The target is a glycoside hydrolase family 97 C-terminal domain-containing protein from Phocaeicola, possibly just one domain of it: MLKYLAEVPTSWDQTIPLAACVGEYAVLAKQKGNTWYIGGLNAWGERTIQVDCSFLPQDKKYTIEIFQDKKRSNKNANLYEHKIMDMDNKNIIEMFMASGGGFVMVIREK

The starting design is a 68-residue helical minibinder: MKEEVIKQIEEAAKELGLEKEVEEFIKFLERQGLLEPFLKRFLSYSKEEKKTALYFKIKIFFVGFYNN

Predicted structure:
Amino acid sequence: MLKYLAEVPTSWDQTIPLAACVGEYAVLAKQKGNTWYIGGLNAWGERTIQVDCSFLPQDKKYTIEIFQDKKRSNKNANLYEHKIMDMDNKNIIEMFMASGGGFVMVIREK
Amino acid sequence: MKEEVIKQIEEAAKELGLEKEVEEFIKFLERQGLLEPFLKRFLSYSKEEKKTALYFKIKIFFVGFYNN
Repeated sequence: MLKYLAEVPTSWDQTIPLAACVGEYAVLAKQKGNTWYIGGLNAWGERTIQVDCSFLPQDKKYTIEIFQDKKRSNKNANLYEHKIMDMDNKNIIEMFMASGGGFVMVIREK
Repeated sequence: MKEEVIKQIEEAAKELGLEKEVEEFIKFLERQGLLEPFLKRFLSYSKEEKKTALYFKIKIFFVGFYNN
């Protein structure tokens, strides 16, 4: 299987902590050029957080690609949701994280 | 139980060709106090789902948290 992490930079222009609670969850944004990568990780218990996109430059348009956990049952189901939409720096995006789960967002300037 | 789950994770990592990446991820989770919840969630996946779940978590780690 090919390594699919080749598109992820090995160095970053900026790191922006968006939210953190030690031992509970963390959300970090990293920037490389015109692309922003946001990762979220959650510990125990389900939670929903608000990701405020005001860290993005204003007066620009972006696309956001989101991969987030789905809530699990004892039956097989899709492991995550994947969606793409347009956005700008005024958006606040609600992100569900399962217990032991997380999400990733990739934001690209149009 | 922890060791057994980590062994399953290592097997999935080998099949994905991501052994080093997964090693770094596990160390990170342990340092952040996130390892136990991740292990519990990983156990809840079927054998087929485990590789996809691991890949997803590695993507989160390297995109959002990994520093070089």

The site is largely a face of β-strands, including target Leu28, Tyr37, Leu41, Phe67 and Val104, bordered by loops carrying Trp44, Leu79 and glycines 100 and 101. The binder's fourth helix lies across the strands, while its third helix meets target Ala43 and Trp44. All structures and binding effects here are model predictions, not experimental findings. Each variant adds mutations to the running best, initially the starting design.

Basically, mutating binder glutamate 21 to lysine and isoleucine 60 to methionine pushes predicted binding nowhere. Position 21 has no steady target contact either way. Met60, in the fourth helix, trades target Gly39 for Gly40 but still rests on Leu41, Gly102, Phe103 and Val104, so one greasy side chain seems to stand in for another. Neither mutation is kept.

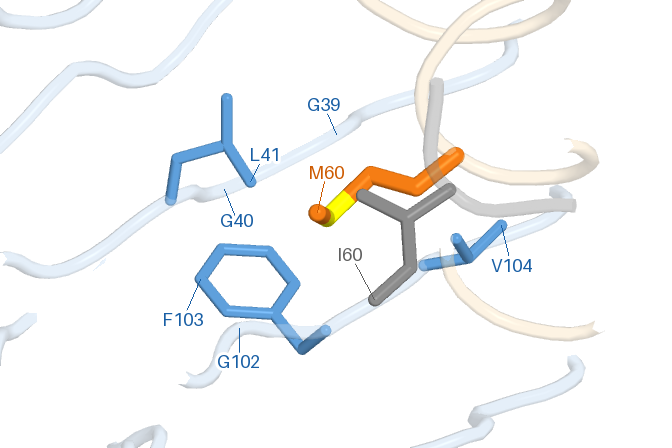
Isoleucine 60 to methionine near target Leu41, Phe103 and Val104, with the old side chain gray, the new one orange and target residues blue. Here and below, any dashes link polar atoms that lie close in one sampled model; the description keeps to bonds found in a majority of the models.

After glutamate 15 to leucine, the binder is predicted to bind as before. Neither side chain at this first-helix position has a lasting hold on the target, so the added hydrophobic surface has no partner there. Glu15 stays.

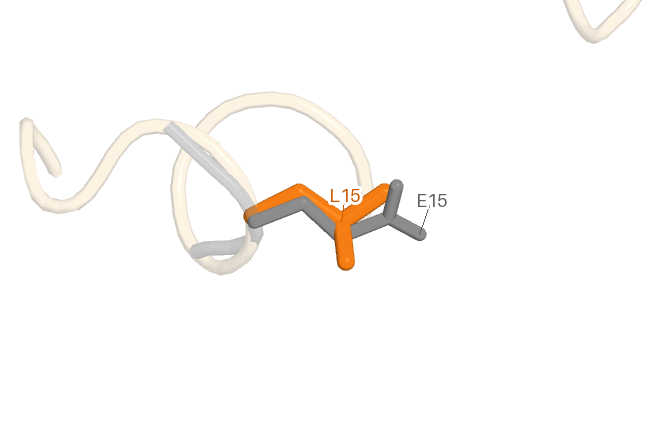
Glutamate 15 to leucine, with no target residue close enough to draw.

For the proline 37 to valine variant, predicted affinity stays level with the running best. Both small nonpolar residues sit in the third helix against target Ala43 and Trp44. Valine also reaches target Gly100, to no evident benefit, and is not adopted.

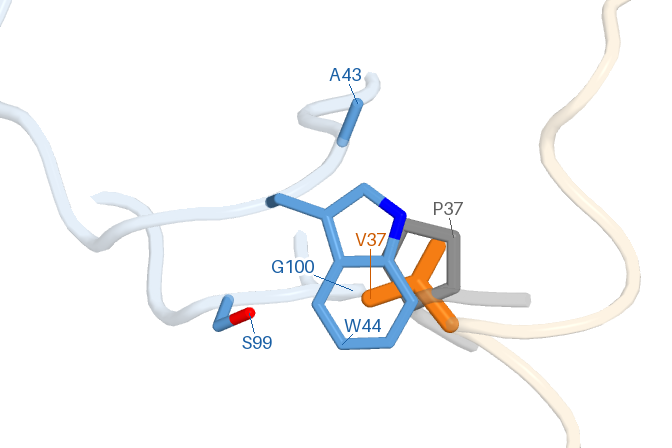
Proline 37 to valine beside target Ala43, Trp44 and Gly100.

Next to the running best, the variant with leucine 18 to tyrosine and leucine 34 to lysine is predicted to bind worse. Binder Leu18, in the second helix, had no steady target contact, while Leu34, in the third, lay against target Ala43. The variant cannot be placed on the target with confidence, so contacts cannot tell us which mutation is responsible. Both are dropped.

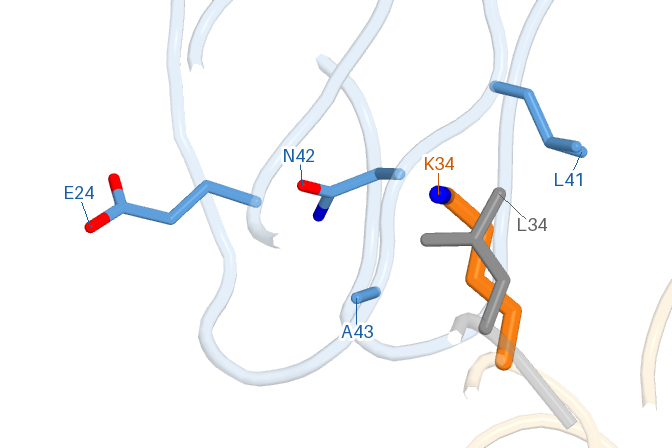
Leucine 34 to lysine near target Glu24, Leu41, Asn42 and Ala43.

What tyrosine 66 to arginine does, basically, is boost predicted binding by a large margin. This loop residue, just past the fourth helix, makes the same backbone hydrogen bond to target Lys30 before and after. The new contacts are elsewhere: binder Leu18 and Ile58 now meet target Leu5. The binder may be seated better overall, though the local contacts do not show why. This variant becomes the running best.

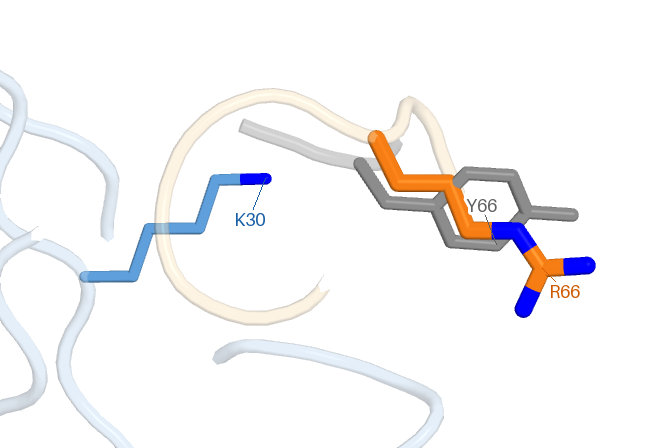
Tyrosine 66 to arginine beside target Lys30.

Basically, glycine 64 to valine pushes predicted binding downward. Binder Gly64, late in the fourth helix, only grazed target Leu28, Lys30 and Gly39. Valine presses on Leu28, Tyr37, Ile38 and Gly39 and makes a backbone hydrogen bond to Lys30, but binder Ile60 and Val63 lose target Val104. The extra bulk probably props the helix away from the strands. Gly64 stays.

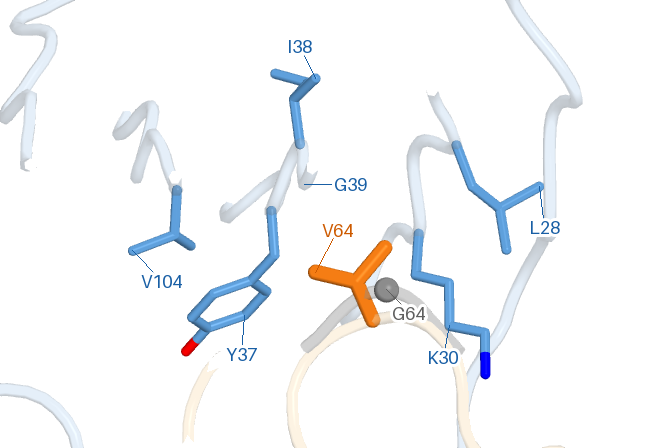
Glycine 64 to valine among target Leu28, Lys30, Tyr37, Ile38, Gly39 and Val104.

After arginine 66 to histidine, the binder is expected to bind more loosely. The backbone bond to target Lys30 survives, and binder Asn67 adds another hydrogen bond to it, so contacts do not explain the decline. Arginine has now outdone two ring-shaped side chains, perhaps through its charge or flexibility, and it remains.

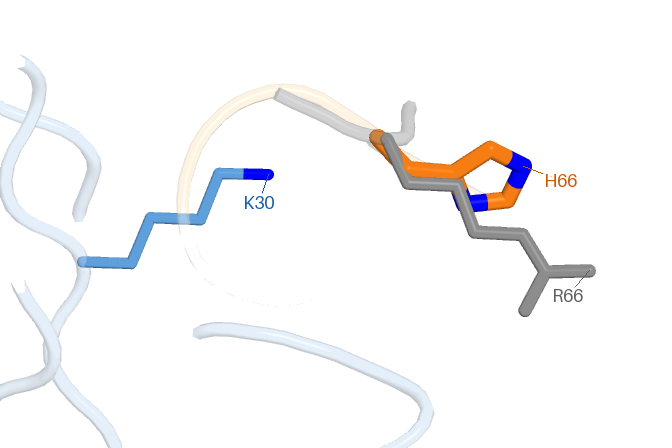
Arginine 66 to histidine beside target Lys30.

For the variant with threonine 52 to glutamate and glycine 64 to valine, predicted affinity falls. Glu52, in the fourth helix, keeps threonine's contact with target Leu79 and adds Tyr80. Val64 again pushes into the strands, while binder Val63 loses target Val104, and binder Tyr55 and Phe62 lose target Leu5. Valine was harmful alone, making it the likelier cause. Neither mutation is kept.

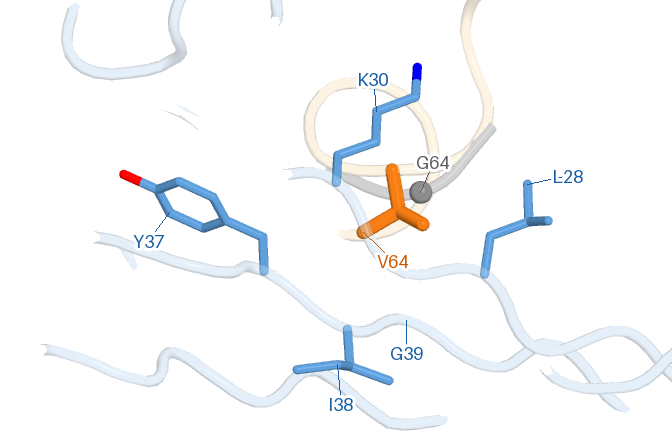
Glycine 64 to valine against target Leu28, Lys30, Tyr37, Ile38 and Gly39.

Next to the running best, the variant with phenylalanine 56 to methionine and phenylalanine 65 to tyrosine is predicted to bind far worse. Both positions are in the fourth helix. Binder Phe56 lay on target Phe67, Gln68, Tyr80 and Gly102, and Phe65 covered Ala26, Leu28 and Gly39 through Leu41. The binder shifts, leaving Met56 with only target Val104 and Tyr65 with only Leu28. A hydroxyl may be hard to bury on that nonpolar patch, but this pair cannot separate the two effects. Both are discarded.

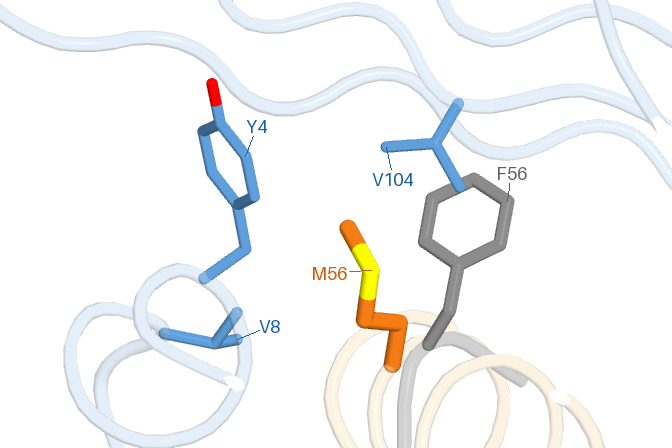
Phenylalanine 56 to methionine near target Tyr4, Val8 and Val104, with the old binder laid onto the new pose.

What phenylalanine 56 to methionine does alone is reduce predicted binding. Met56 keeps target Phe67 and Tyr80 and swaps Gln68 and Gly102 for Phe103 and Val104. A flexible chain may fit this aromatic cluster less snugly than a ring, so Phe56 stays. The loss is milder than before, suggesting that Tyr65 added harm of its own.

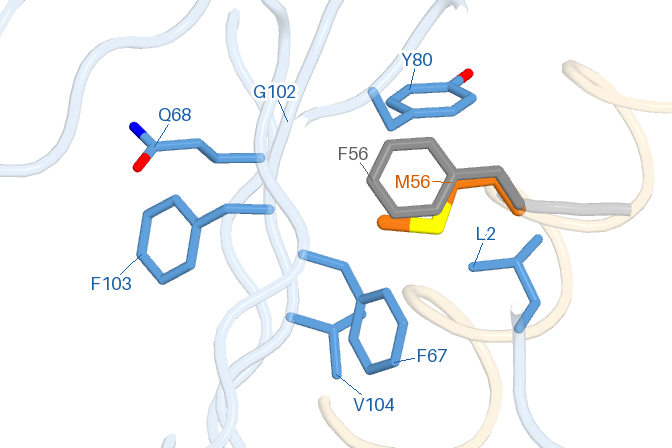
Phenylalanine 56 to methionine among target Phe67, Tyr80, Phe103 and Val104.

Basically, pairing threonine 52 to glutamate with phenylalanine 56 to methionine leaves predicted binding where it was. Met56 makes the same contacts it made alone, while Glu52 extends from target Leu79 to Tyr80. Glutamate thus appears to offset the methionine, perhaps by covering more of Tyr80, although it did not rescue Val64. The running best is unchanged.

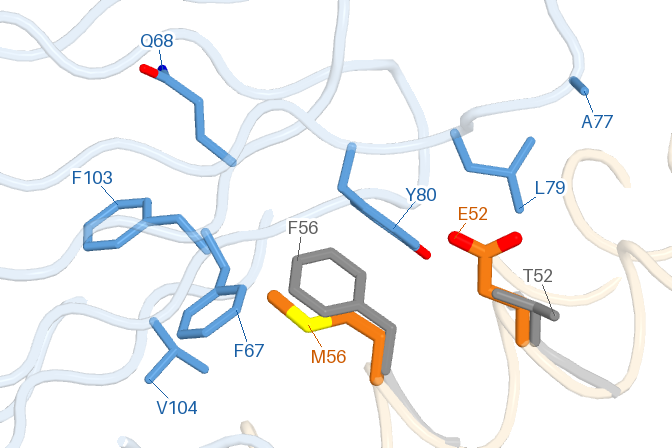
Phenylalanine 56 to methionine and threonine 52 to glutamate near target Phe67, Leu79 and Tyr80.

After lysine 57 to alanine and isoleucine 60 to leucine, the binder is predicted to bind far more loosely. Binder Lys57, in the fourth helix, hydrogen-bonded to the backbone of target Gly100 and leaned on Gly101; alanine holds neither. The binder moves, and Leu60 ends up by target Trp12, Tyr37 and Lys30, away from the patch around Phe103. Lost reach at 57 or altered branching at 60 could be responsible. Neither is kept.

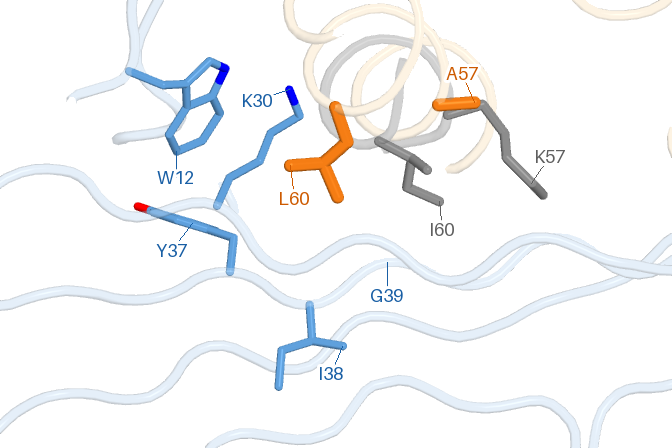
Isoleucine 60 to leucine and lysine 57 to alanine, with target Trp12, Lys30 and Tyr37 drawn and the old binder laid onto the new pose.

For the variant with leucine 34 to asparagine and phenylalanine 38 to leucine, predicted affinity holds level. Binder Leu34 by now touches target Leu41 as well as Ala43, and asparagine keeps only Ala43. Binder Phe28 also loses Leu41, while position 38, in the third helix, just brushes target Gly100 either way. This edge seems tolerant of a polar residue, but the pair is not adopted.

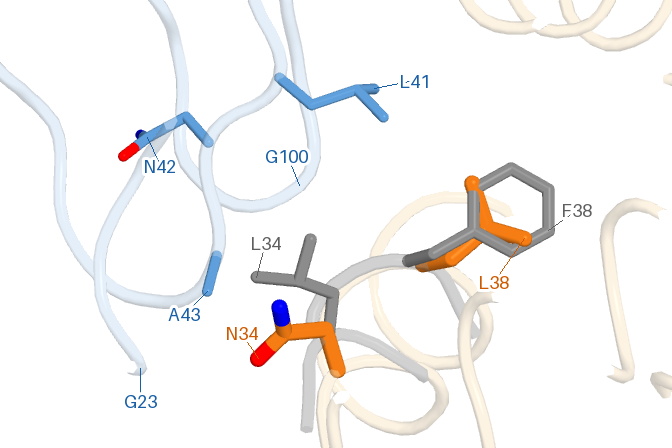
Leucine 34 to asparagine and phenylalanine 38 to leucine near target Leu41, Ala43 and Gly100.

Next to the running best, the variant with proline 37 to alanine and lysine 59 to leucine is predicted to bind equally well. Ala37 retains target Ala43 and Trp44. In the fourth helix, Leu59 gives up lysine's hydrogen bond to the backbone of target Leu2, but keeps Leu5 and adds Tyr4 and Val104. The nonpolar contacts may repay the lost bond. Neither mutation is carried forward.

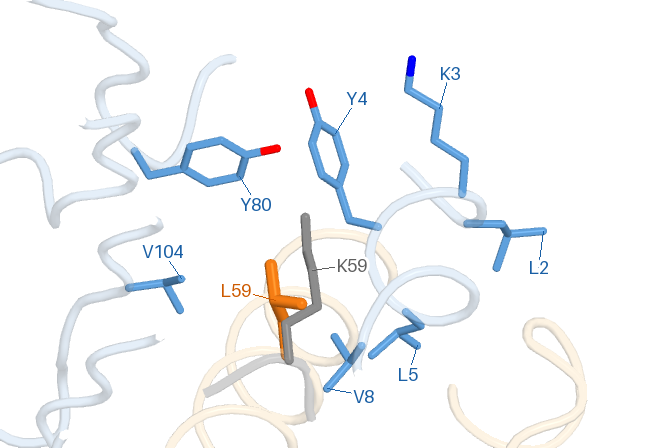
Lysine 59 to leucine near target Leu2, Tyr4, Leu5 and Val104.

What alanine 53 to valine does, basically, is cut predicted binding sharply. In the fourth helix, valine turns alanine's faint touch on target Leu79 into firm contact. However, binder Leu18 and Ile58 lose target Leu5, and binder Phe28 loses target Leu41. Valine branches close to the backbone, which suits helices poorly and may disturb the binder's seating. It is rejected.

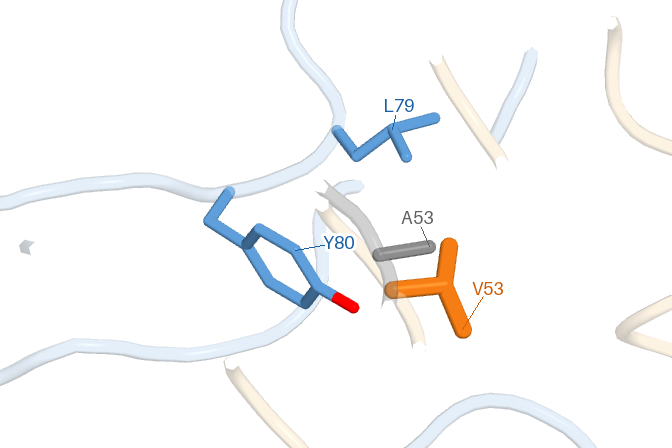
Alanine 53 to valine beside target Leu79 and Tyr80.

Basically, lysine 59 to arginine pushes predicted binding downward. The charge is conserved, but Arg59 leaves target Leu2 and Leu5 for Tyr4, Phe67 and Val104. The variant with Leu59 also lacked the Leu2 bond and held level, so losing Leu5, or bringing a bulky charge onto nonpolar residues, is the likelier problem. Lys59 stays.

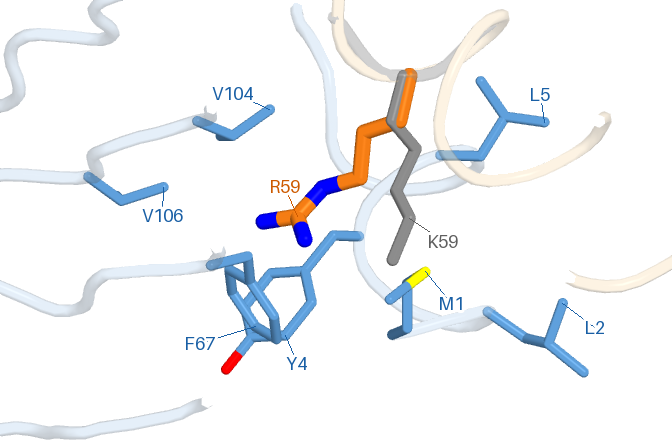
Lysine 59 to arginine near target Leu2, Tyr4, Leu5, Phe67 and Val104.

After leucine 34 to methionine, the binder is predicted to bind tighter. Met34 keeps target Leu41 and exchanges Ala43 for Tyr25. Its longer, unbranched chain may settle more easily along this edge of the site. This variant becomes the running best.

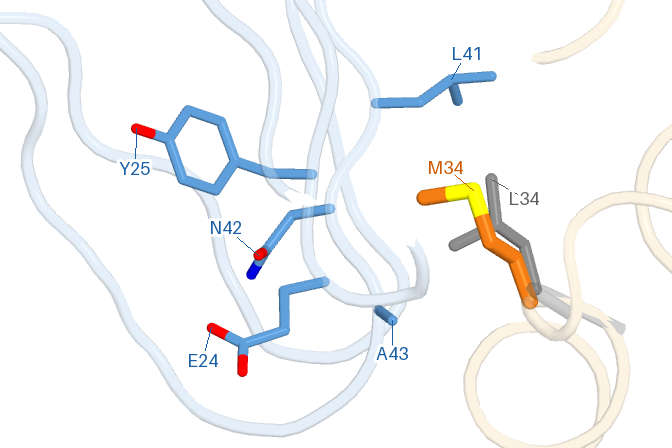
Leucine 34 to methionine near target Tyr25, Leu41 and Ala43.

For the variant with alanine 53 to histidine and lysine 57 to methionine, predicted affinity rises greatly. Where binder Ala53 hardly reached target Leu79 and Tyr80, histidine lies against Tyr80 and hydrogen-bonds to both it and the backbone of Gly100. Met57 gives up lysine's bond to Gly100 but covers Gly100 and Gly101. Histidine seems to take over the polar role while methionine shields the glycines, though neither mutation is tested alone. Both are kept.

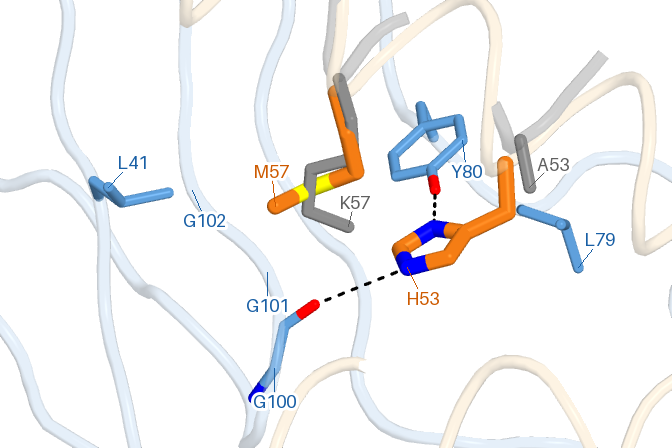
Alanine 53 to histidine and lysine 57 to methionine near target Tyr80, Gly100 and Gly101.

That variant is the overall best, carrying Met34, His53, Met57 and Arg66. Its interface is confidently modelled, and it is predicted to bind far better than the starting design: MKEEVIKQIEEAAKELGLEKEVEEFIKFLERQGMLEPFLKRFLSYSKEEKKTHLYFMIKIFFVGFRNN

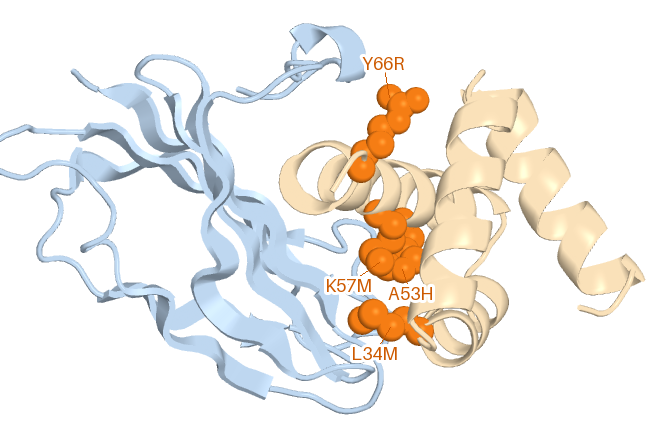
The final complex, with the target pale blue, the binder pale orange and side chains that differ from the start as orange spheres.

The predictions favor a binder whose fourth helix lies close to the target's strands, with phenylalanine at 56 against target Phe67 and Tyr80, isoleucine or methionine at 60 over Phe103 and Val104, and phenylalanine at 65 over Ala26 and Leu28. Glycine at 64 appears to leave room for that approach. At target Tyr80 and the glycine loop, they favor a hydrogen-bonding ring at 53 paired with a long nonpolar chain at 57. Around the edges, they prefer methionine at 34 near target Leu41, arginine at 66, and contact with target Leu5 from binder Leu18, Ile58 and Lys59. Binder Arg41 forms a salt bridge with target Asp69 in both the starting and final designs, but is never varied, and position 37 accepts several small nonpolar residues.

The predictions argue against valine at 53 or 64, arginine at 59, tyrosine or histidine at 66, methionine at 56 on its own, probably tyrosine at 65, and the pairings of Ala57 with Leu60 and Tyr18 with Lys34. Above all, they disfavor gaining a local contact at the cost of the binder's hold on the rest of the site.